# A nanobody against a DUF6572 protein

The target is a DUF6572 domain-containing protein from Xanthomonadaceae: MSEFDLDNKHPIPDLGVIDVNSVKKDAGAELHIVIATPLQADERSLERLIRKIEAYLGYIQSDEYSRQCGTPSASTTRIVVDIHPESDRMAFELLSRSRDWVTDNGATLVVAPLDLTPLQ

The starting nanobody, numbered sequentially along its chain, is: QVQLVESGGGLVQAGGSLRLSCAASGYTSGIFSMGWYRQAPGKERELVAGIFVAVGFTYYADSVKGRFTISRDNAKNTVYLQMNSLKPEDTAVYYCAAKLTDDYGTQYWGQGTQVTVSS

Computed backbone of the complex, before any changes:
Amino acid sequence: MSEFDLDNKHPIPDLGVIDVNSVKKDAGAELHIVIATPLQADERSLERLIRKIEAYLGYIQSDEYSRQCGTPSASTTRIVVDIHPESDRMAFELLSRSRDWVTDNGATLVVAPLDLTPLQ
Amino acid sequence: QVQLVESGGGLVQAGGSLRLSCAASGYTSGIFSMGWYRQAPGKERELVAGIFVAVGFTYYADSVKGRFTISRDNAKNTVYLQMNSLKPEDTAVYYCAAKLTDDYGTQYWGQGTQVTVSS
């Protein structure tokens, strides 16, 4: 694993893992990217976001994924980006521009701002 | 080997325009991103503009927004920087840069092209 792939101080700390993998009863899957601290709009942060999505797309096209979940499609495979709501506006714009790219590669991109409501 | 060849630099009066070109060759994997950086004497190299190829997303330094436009010719793997309304503070050596899809963290550089804006 290269030094670029792992940066524990960054809001996207590990490019080499699926942060959360949820297999649905009906042979679908939700693969979560978790961005728990605000993502900024510097070039490196935007690059890490795109490379994280690329890694997820590579995983859904792998033999391992197919054995567990079947052939990926935009109707059965979701990449859910759970993103800190105070992240830079450019990060949200990049995610919006990425939807067609993700669809063309067999998944649906879902942007899910984290709910920061304090626990009761 | 990856090669980046810049062209289009020169001397121009303030308010004028230049168009820089950068052609990429010698790569074995896809181009992840291309962009332009600049460095004036005694200053650090700074981002000017870039493009993430897969999504077609362009981004700019605040100092050039609205004046500079980055674009790409997919057929030739060539990126352009259209620089309008040039100011003396745009004077610098401009460098083309690229990253590859399978080579995280490595950035390739051209030799640079001089842009000089006179008042």

All structures and outcomes here are predicted by a model, not measured in an experiment.

## CDR2 and CDR3

Do G56P, F57N, Y104W and G105Y together make the binder–target association less stable?

Result: Yes, predicted association is far less stable, and the mutant cannot be placed reliably. In the starting design, our reference, Phe57 rests on target Met90, Glu93 and Leu94, and Tyr104 on target Phe4, Leu15 and Arg51. Gly56 and Gly105 only graze target Arg97 and Phe4, respectively. Losing the Phe57 ring may matter, but no replacement is isolated.

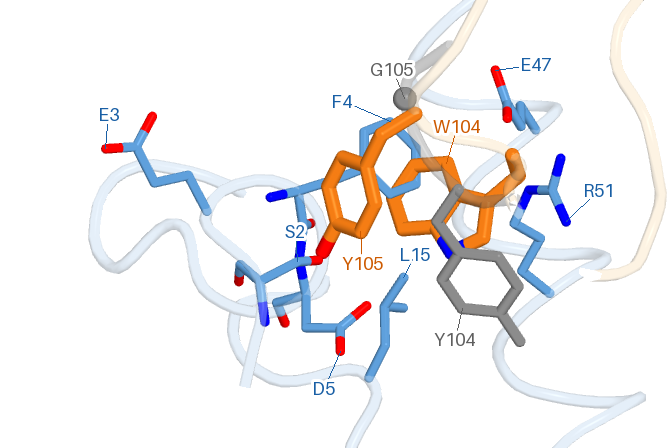
Y104W and G105Y overlaid on the earlier pose near target Phe4, Leu15 and Arg51, with old side chains gray, new ones orange and target residues blue. The close-ups each come from a single predicted structure, whose polar contacts are dashed; the description keeps to bonds found in a majority of the models.

What does F52G do to target engagement?

Result: Engagement is probably far weaker, with no dependable pose. Binder Phe52 lies against Leu46, Glu47 and Ile50 on a target helix. Glycine has no side chain, so it likely leaves this largely nonpolar patch uncovered.

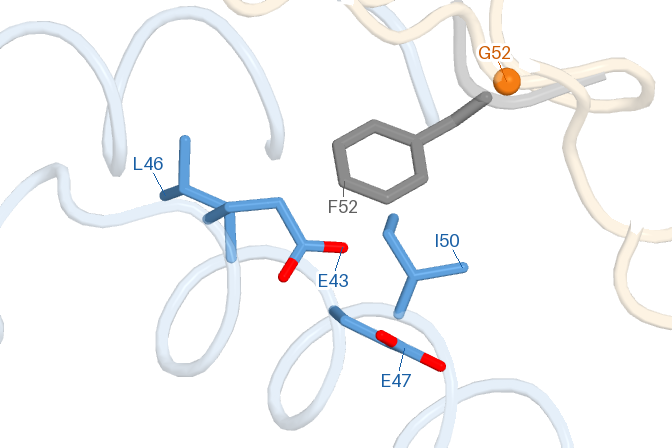
F52G beside target Leu46, Glu47 and Ile50.

Does T101R enhance binding?

Result: Yes, it enhances predicted binding, and this mutant becomes the reference. Like threonine, binder Arg101 hydrogen-bonds to target Arg51 through its backbone. Its long, positive side chain adds a salt bridge to target Glu54, the likely source of the gain.

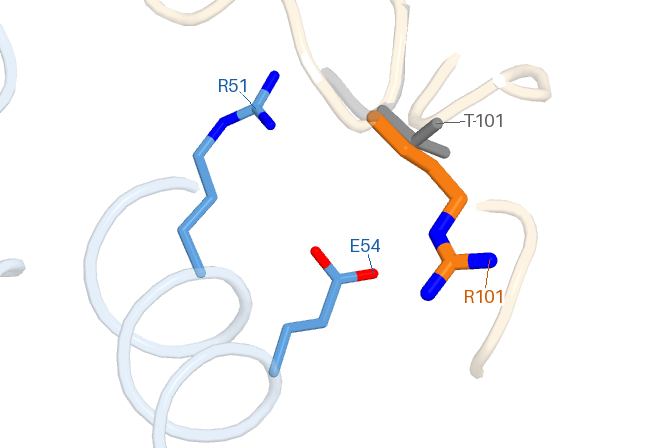
T101R with target Arg51 and Glu54.

Do F52W, V55F, K99R and G105F make the association less stable?

Result: Yes, far less stable in the model, which finds no convincing pose. In the reference, Phe52 covers the patch around target Ile50, Val55 meets target Arg97 and Trp101, Lys99 forms a salt bridge with target Glu47, and Gly105 skims target Phe4. Every replacement adds bulk, so crowding is plausible, though its source is unknown.

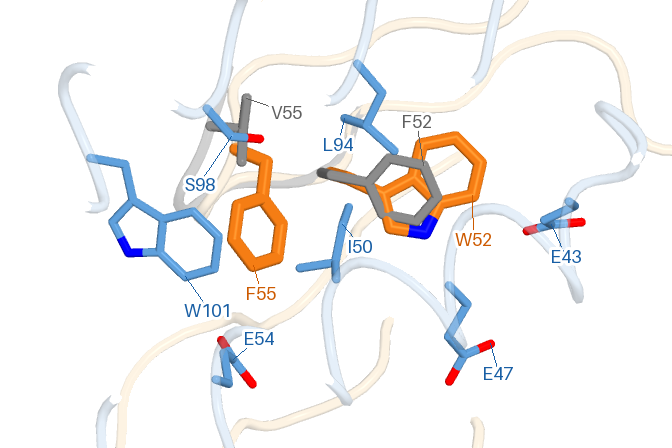
V55F and F52W overlaid on the earlier pose near target Ile50, Leu94 and Trp101.

What follows from F52M for target engagement?

Result: Engagement is probably weaker, so the reference stays. Binder Met52 keeps the ring's contacts with target Leu46 and Ile50 but exchanges Glu47 for Leu94. Methionine preserves a nonpolar contact that glycine cannot offer, yet its flexible chain may fit less snugly than phenylalanine here.

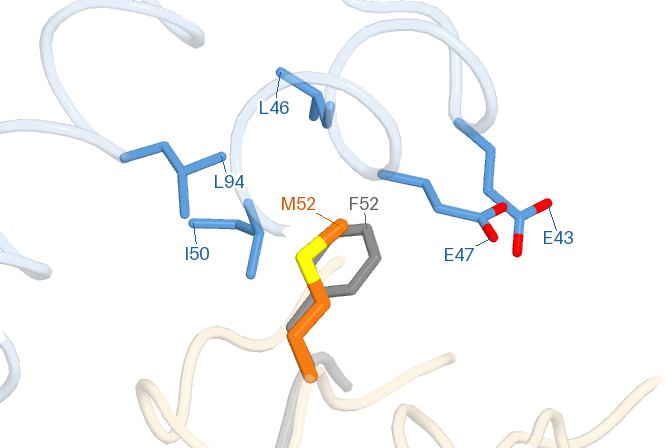
F52M among target Leu46, Glu47, Ile50 and Leu94.

Do A54G and D103E enhance binding?

Result: No, they reduce predicted binding. Binder Ala54 rests on target Trp101, which glycine hardly reaches, while position 103 only brushes target Arg51 with either acid. Binder Val55 also shifts from target Arg97 to Leu94. The lost methyl group may explain the decline, but it is not tested alone.

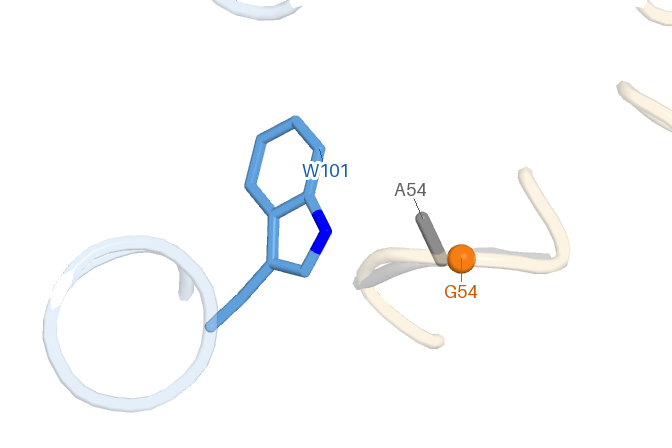
A54G next to target Trp101.

Do S29G, F52M, V55P and Y104R make the association less stable?

Result: No, predicted association becomes more stable, and the new reference carries all four. Binder Pro55 keeps valine's contact with target Trp101 and trades Arg97 for Ile50, Leu94 and Ser98. Binder Arg104 gives up target Leu15, stays against Phe4 and Arg51, and forms a salt bridge with Asp5. Met52 again exchanges target Glu47 for Leu94, and position 29 has no lasting contact before or after.

Since F52M alone is unfavorable, the proline's packing or the new charge pair may outweigh it, though neither is isolated.

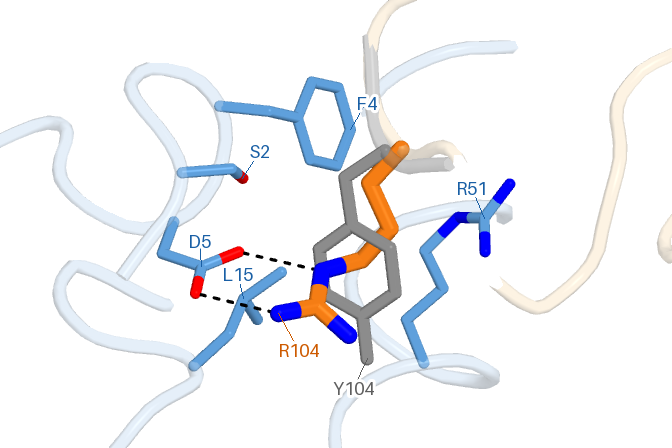
Y104R with target Phe4, Asp5, Leu15 and Arg51.

How does P55S affect target engagement?

Result: Engagement is probably far weaker, and no trustworthy pose emerges. Binder Pro55 nestles among target Ile50, Leu94, Ser98 and Trp101. Small, polar serine likely fills this mostly nonpolar site poorly, and it lacks the ring that restrains the CDR2 backbone.

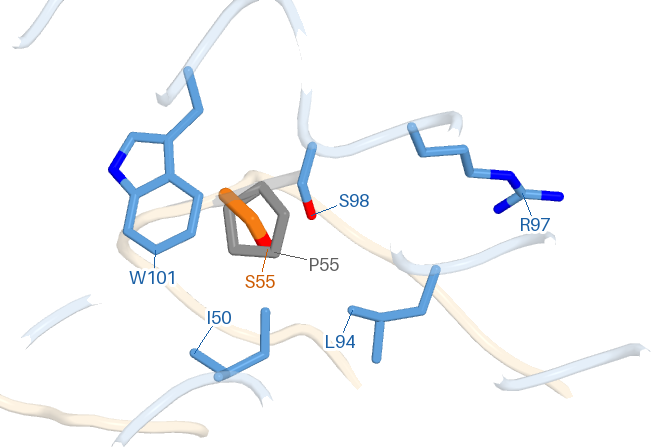
P55S among target Ile50, Leu94, Ser98 and Trp101.

## Contacts across the three loops

Do F32I, G56V, F57Q and Y59R enhance binding?

Result: No, they greatly reduce predicted binding and leave the pose uncertain. In the reference, CDR1's Phe32 spans target Glu47, Ile50, Arg51 and Glu54, Phe57 covers target Met90, Glu93, Leu94 and Arg97, and Tyr59 hydrogen-bonds to target Glu43. Gly56 just grazes target Arg97. Removing three aromatic rings may strip away too much packing, but their shares cannot be separated.

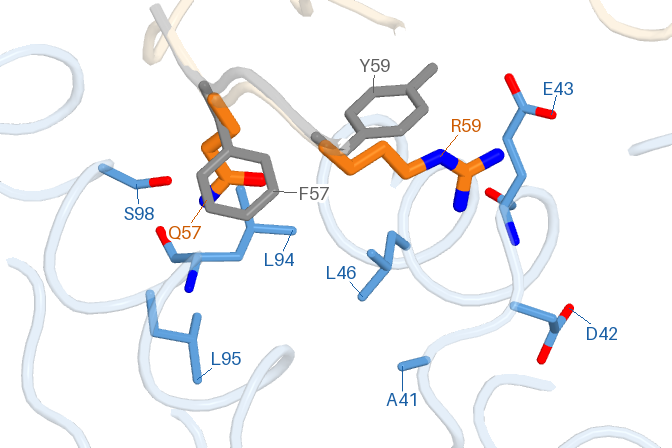
F57Q and Y59R overlaid on the earlier pose near target Glu43, Leu46 and Leu94.

Do P55A, G56P, Y59W and R104W make the association less stable?

Result: Yes, computed stability falls sharply, without a credible pose. The mutant removes the proline ring beside target Trp101, the tyrosine hydroxyl available to target Glu43 and the charge paired with target Asp5. Proline at 56, on the interface's edge, may also distort the loop. Any of these could contribute.

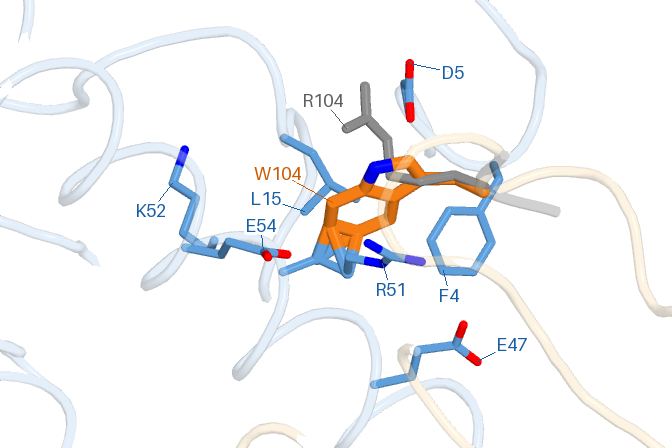
R104W near target Phe4, Asp5, Leu15 and Arg51.

What is the consequence of Y59N for target engagement?

Result: Engagement is probably far weaker. Binder Tyr59 both leans on target Glu43 and hydrogen-bonds to it, whereas Asn59 holds no persistent contact. Binder Met52 and Pro55 also lose target Leu94. Asparagine can form hydrogen bonds but seems too short for this one.

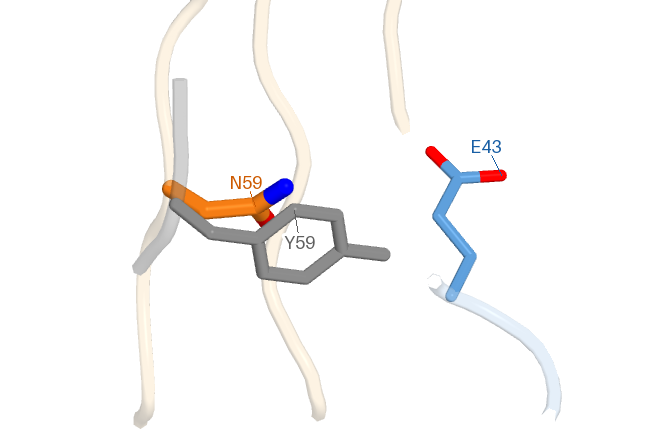
Y59N beside target Glu43.

Do F32I and R104T enhance binding?

Result: No, predicted binding drops steeply. Binder Ile32 retains only target Arg51, losing Glu47, Ile50 and Glu54. Binder Thr104 still meets target Phe4 and Arg51 and hydrogen-bonds to the latter, but the Asp5 salt bridge is gone. New contacts from binder Met52 to target Glu47 and binder Tyr59 to target Met90 apparently cannot compensate. Either replacement could be responsible.

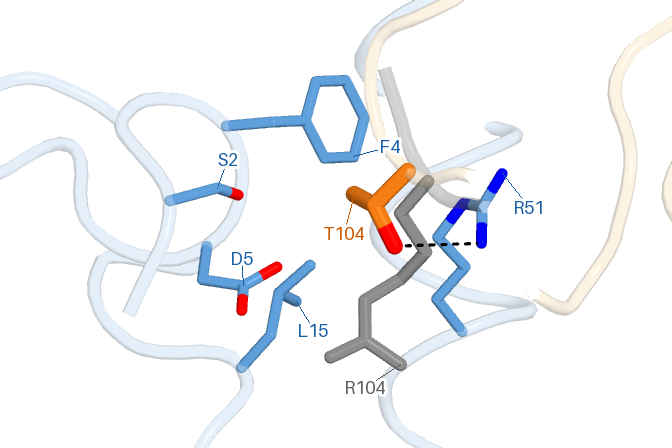
R104T with target Phe4, Asp5 and Arg51.

Do F32Y and P55S make the association less stable?

Result: Yes, the model expects far less stability and settles on no reliable pose. Tyrosine adds a hydroxyl to the ring lying along target Glu47, Ile50, Arg51 and Glu54, while serine removes the proline beside target Trp101. P55S alone already has this outcome, so little can be learned about Tyr32.

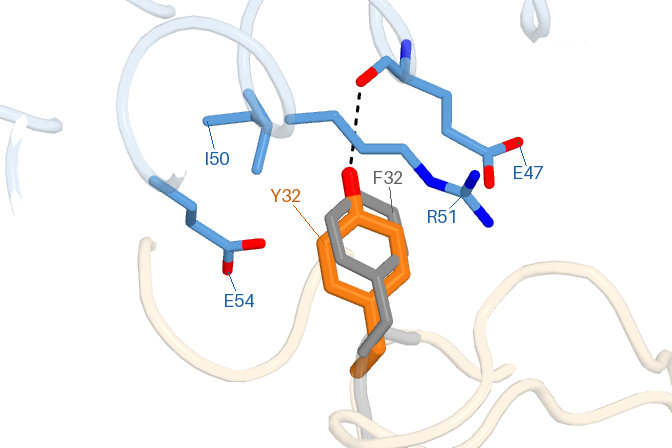
F32Y near target Glu47, Ile50, Arg51 and Glu54.

## CDR1, CDR2 and the target helices

What does P55Y mean for target engagement?

Result: Engagement is probably far weaker, with no well-defined pose. Tyrosine may be too large for the space binder Pro55 occupies among target Ile50, Leu94, Ser98 and Trp101. Taken with serine's result, this suggests a need for a compact nonpolar side chain, proline's rigidity, or both.

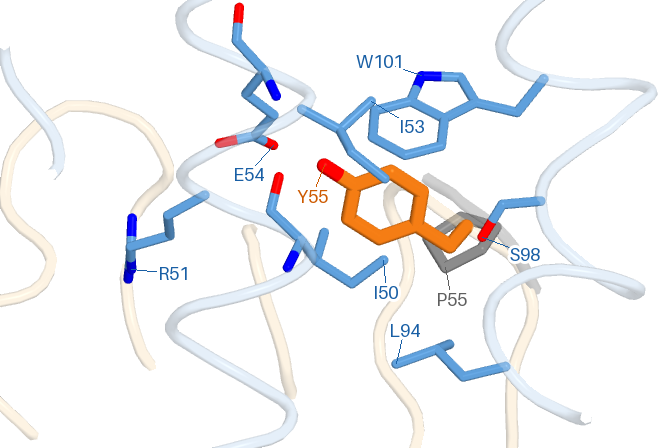
P55Y overlaid on the earlier pose near target Ile50, Leu94, Ser98 and Trp101.

Does A54W enhance binding?

Result: No, it greatly reduces predicted binding. Binder Trp54 contacts target Trp101, as alanine does, but binder Phe32 loses target Glu54 and binder Met52 loses target Leu94. The large indole may nudge neighboring residues out of place without gaining a new partner.

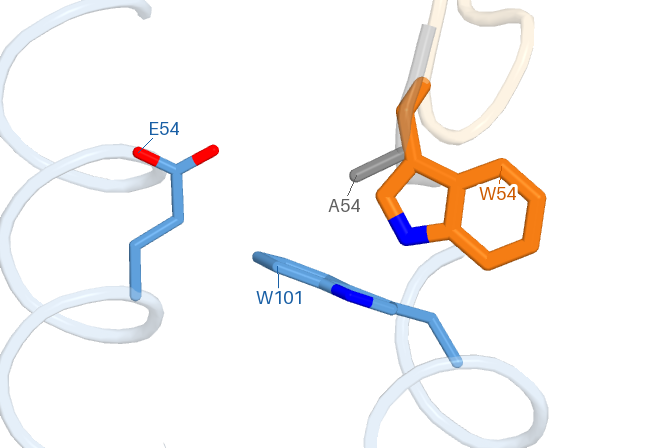
A54W with target Glu54 and Trp101.

Does F32K make the association less stable?

Result: Yes, predicted association is far less stable, and the binder's placement is unresolved. Lysine might seem suited to target Glu47 and Glu54, but binder Phe32 also covers target Ile50 and Arg51. A broad ring probably fits this surface better than a slender chain bringing positive charge near an arginine.

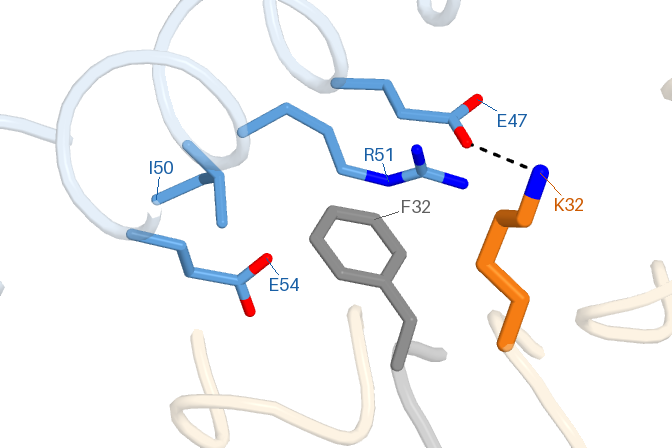
F32K near target Glu47, Ile50, Arg51 and Glu54.

How do G56L and Q107S affect target engagement?

Result: Engagement is probably stronger, and this mutant becomes the reference. Binder Leu56, like glycine, only skims target Arg97, and CDR3 position 107 makes no regular contact either way. Framework Tyr37 gains packing against target Glu43, while binder Phe32, Ala54 and Pro55 lose target Glu54, Trp101 and Leu94, respectively. These contacts do not explain the gain, and neither replacement is isolated.

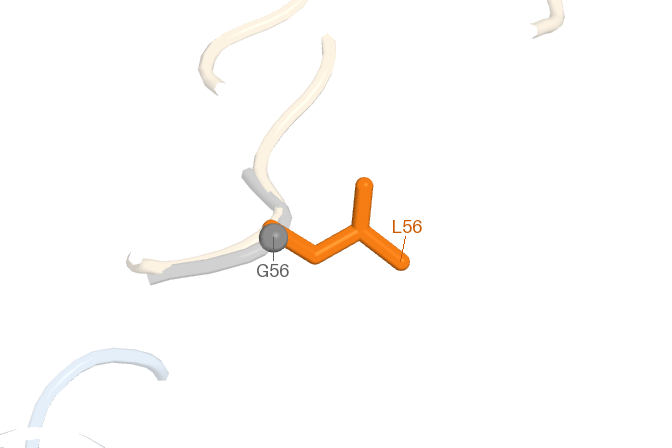
G56L, with no target residue close enough to be drawn.

## The whole interface

The best design carries S29G, F52M, V55P, G56L, T101R, Y104R and Q107S. It has a confidently modelled interface and is predicted to bind far better than the start.

Its sequence is: QVQLVESGGGLVQAGGSLRLSCAASGYTGGIFSMGWYRQAPGKERELVAGIMVAPLFTYYADSVKGRFTISRDNAKNTVYLQMNSLKPEDTAVYYCAAKLRDDRGTSYWGQGTQVTVSS

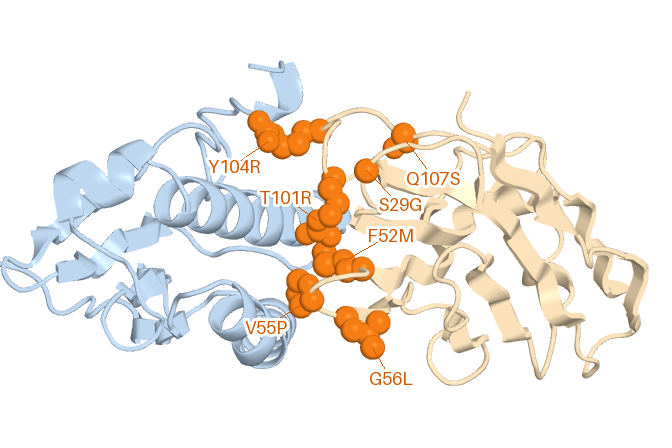
The final complex, with the target pale blue, the binder pale orange and side chains that differ from the start as orange spheres.

What does this target want from a binder?

The predictions favor nonpolar cover for the target's helices. Binder Phe32 lies over target Glu47, Ile50 and Arg51, and binder Phe57 over target Met90 to Arg97, although Phe57 is never replaced alone. Position 52 favors a sizable hydrophobic residue against target Leu46 and Ile50, with phenylalanine beating methionine in the direct comparison. Compact proline suits position 55 beside target Trp101, with small alanine at 54.

Around this core, the predictions favor polar partners for the target's acids: binder Tyr37 and Tyr59 for Glu43, Lys99 for Glu47, Arg101 for Glu54 and Arg104 for Asp5. Of these, only Tyr59 and Arg101 have support from single replacements. The binder's backbone at 100 and 101 also holds target Arg51.

The predictions argue against lysine at binder position 32, glycine at 52, tryptophan at 54, serine or tyrosine at 55, and asparagine at 59.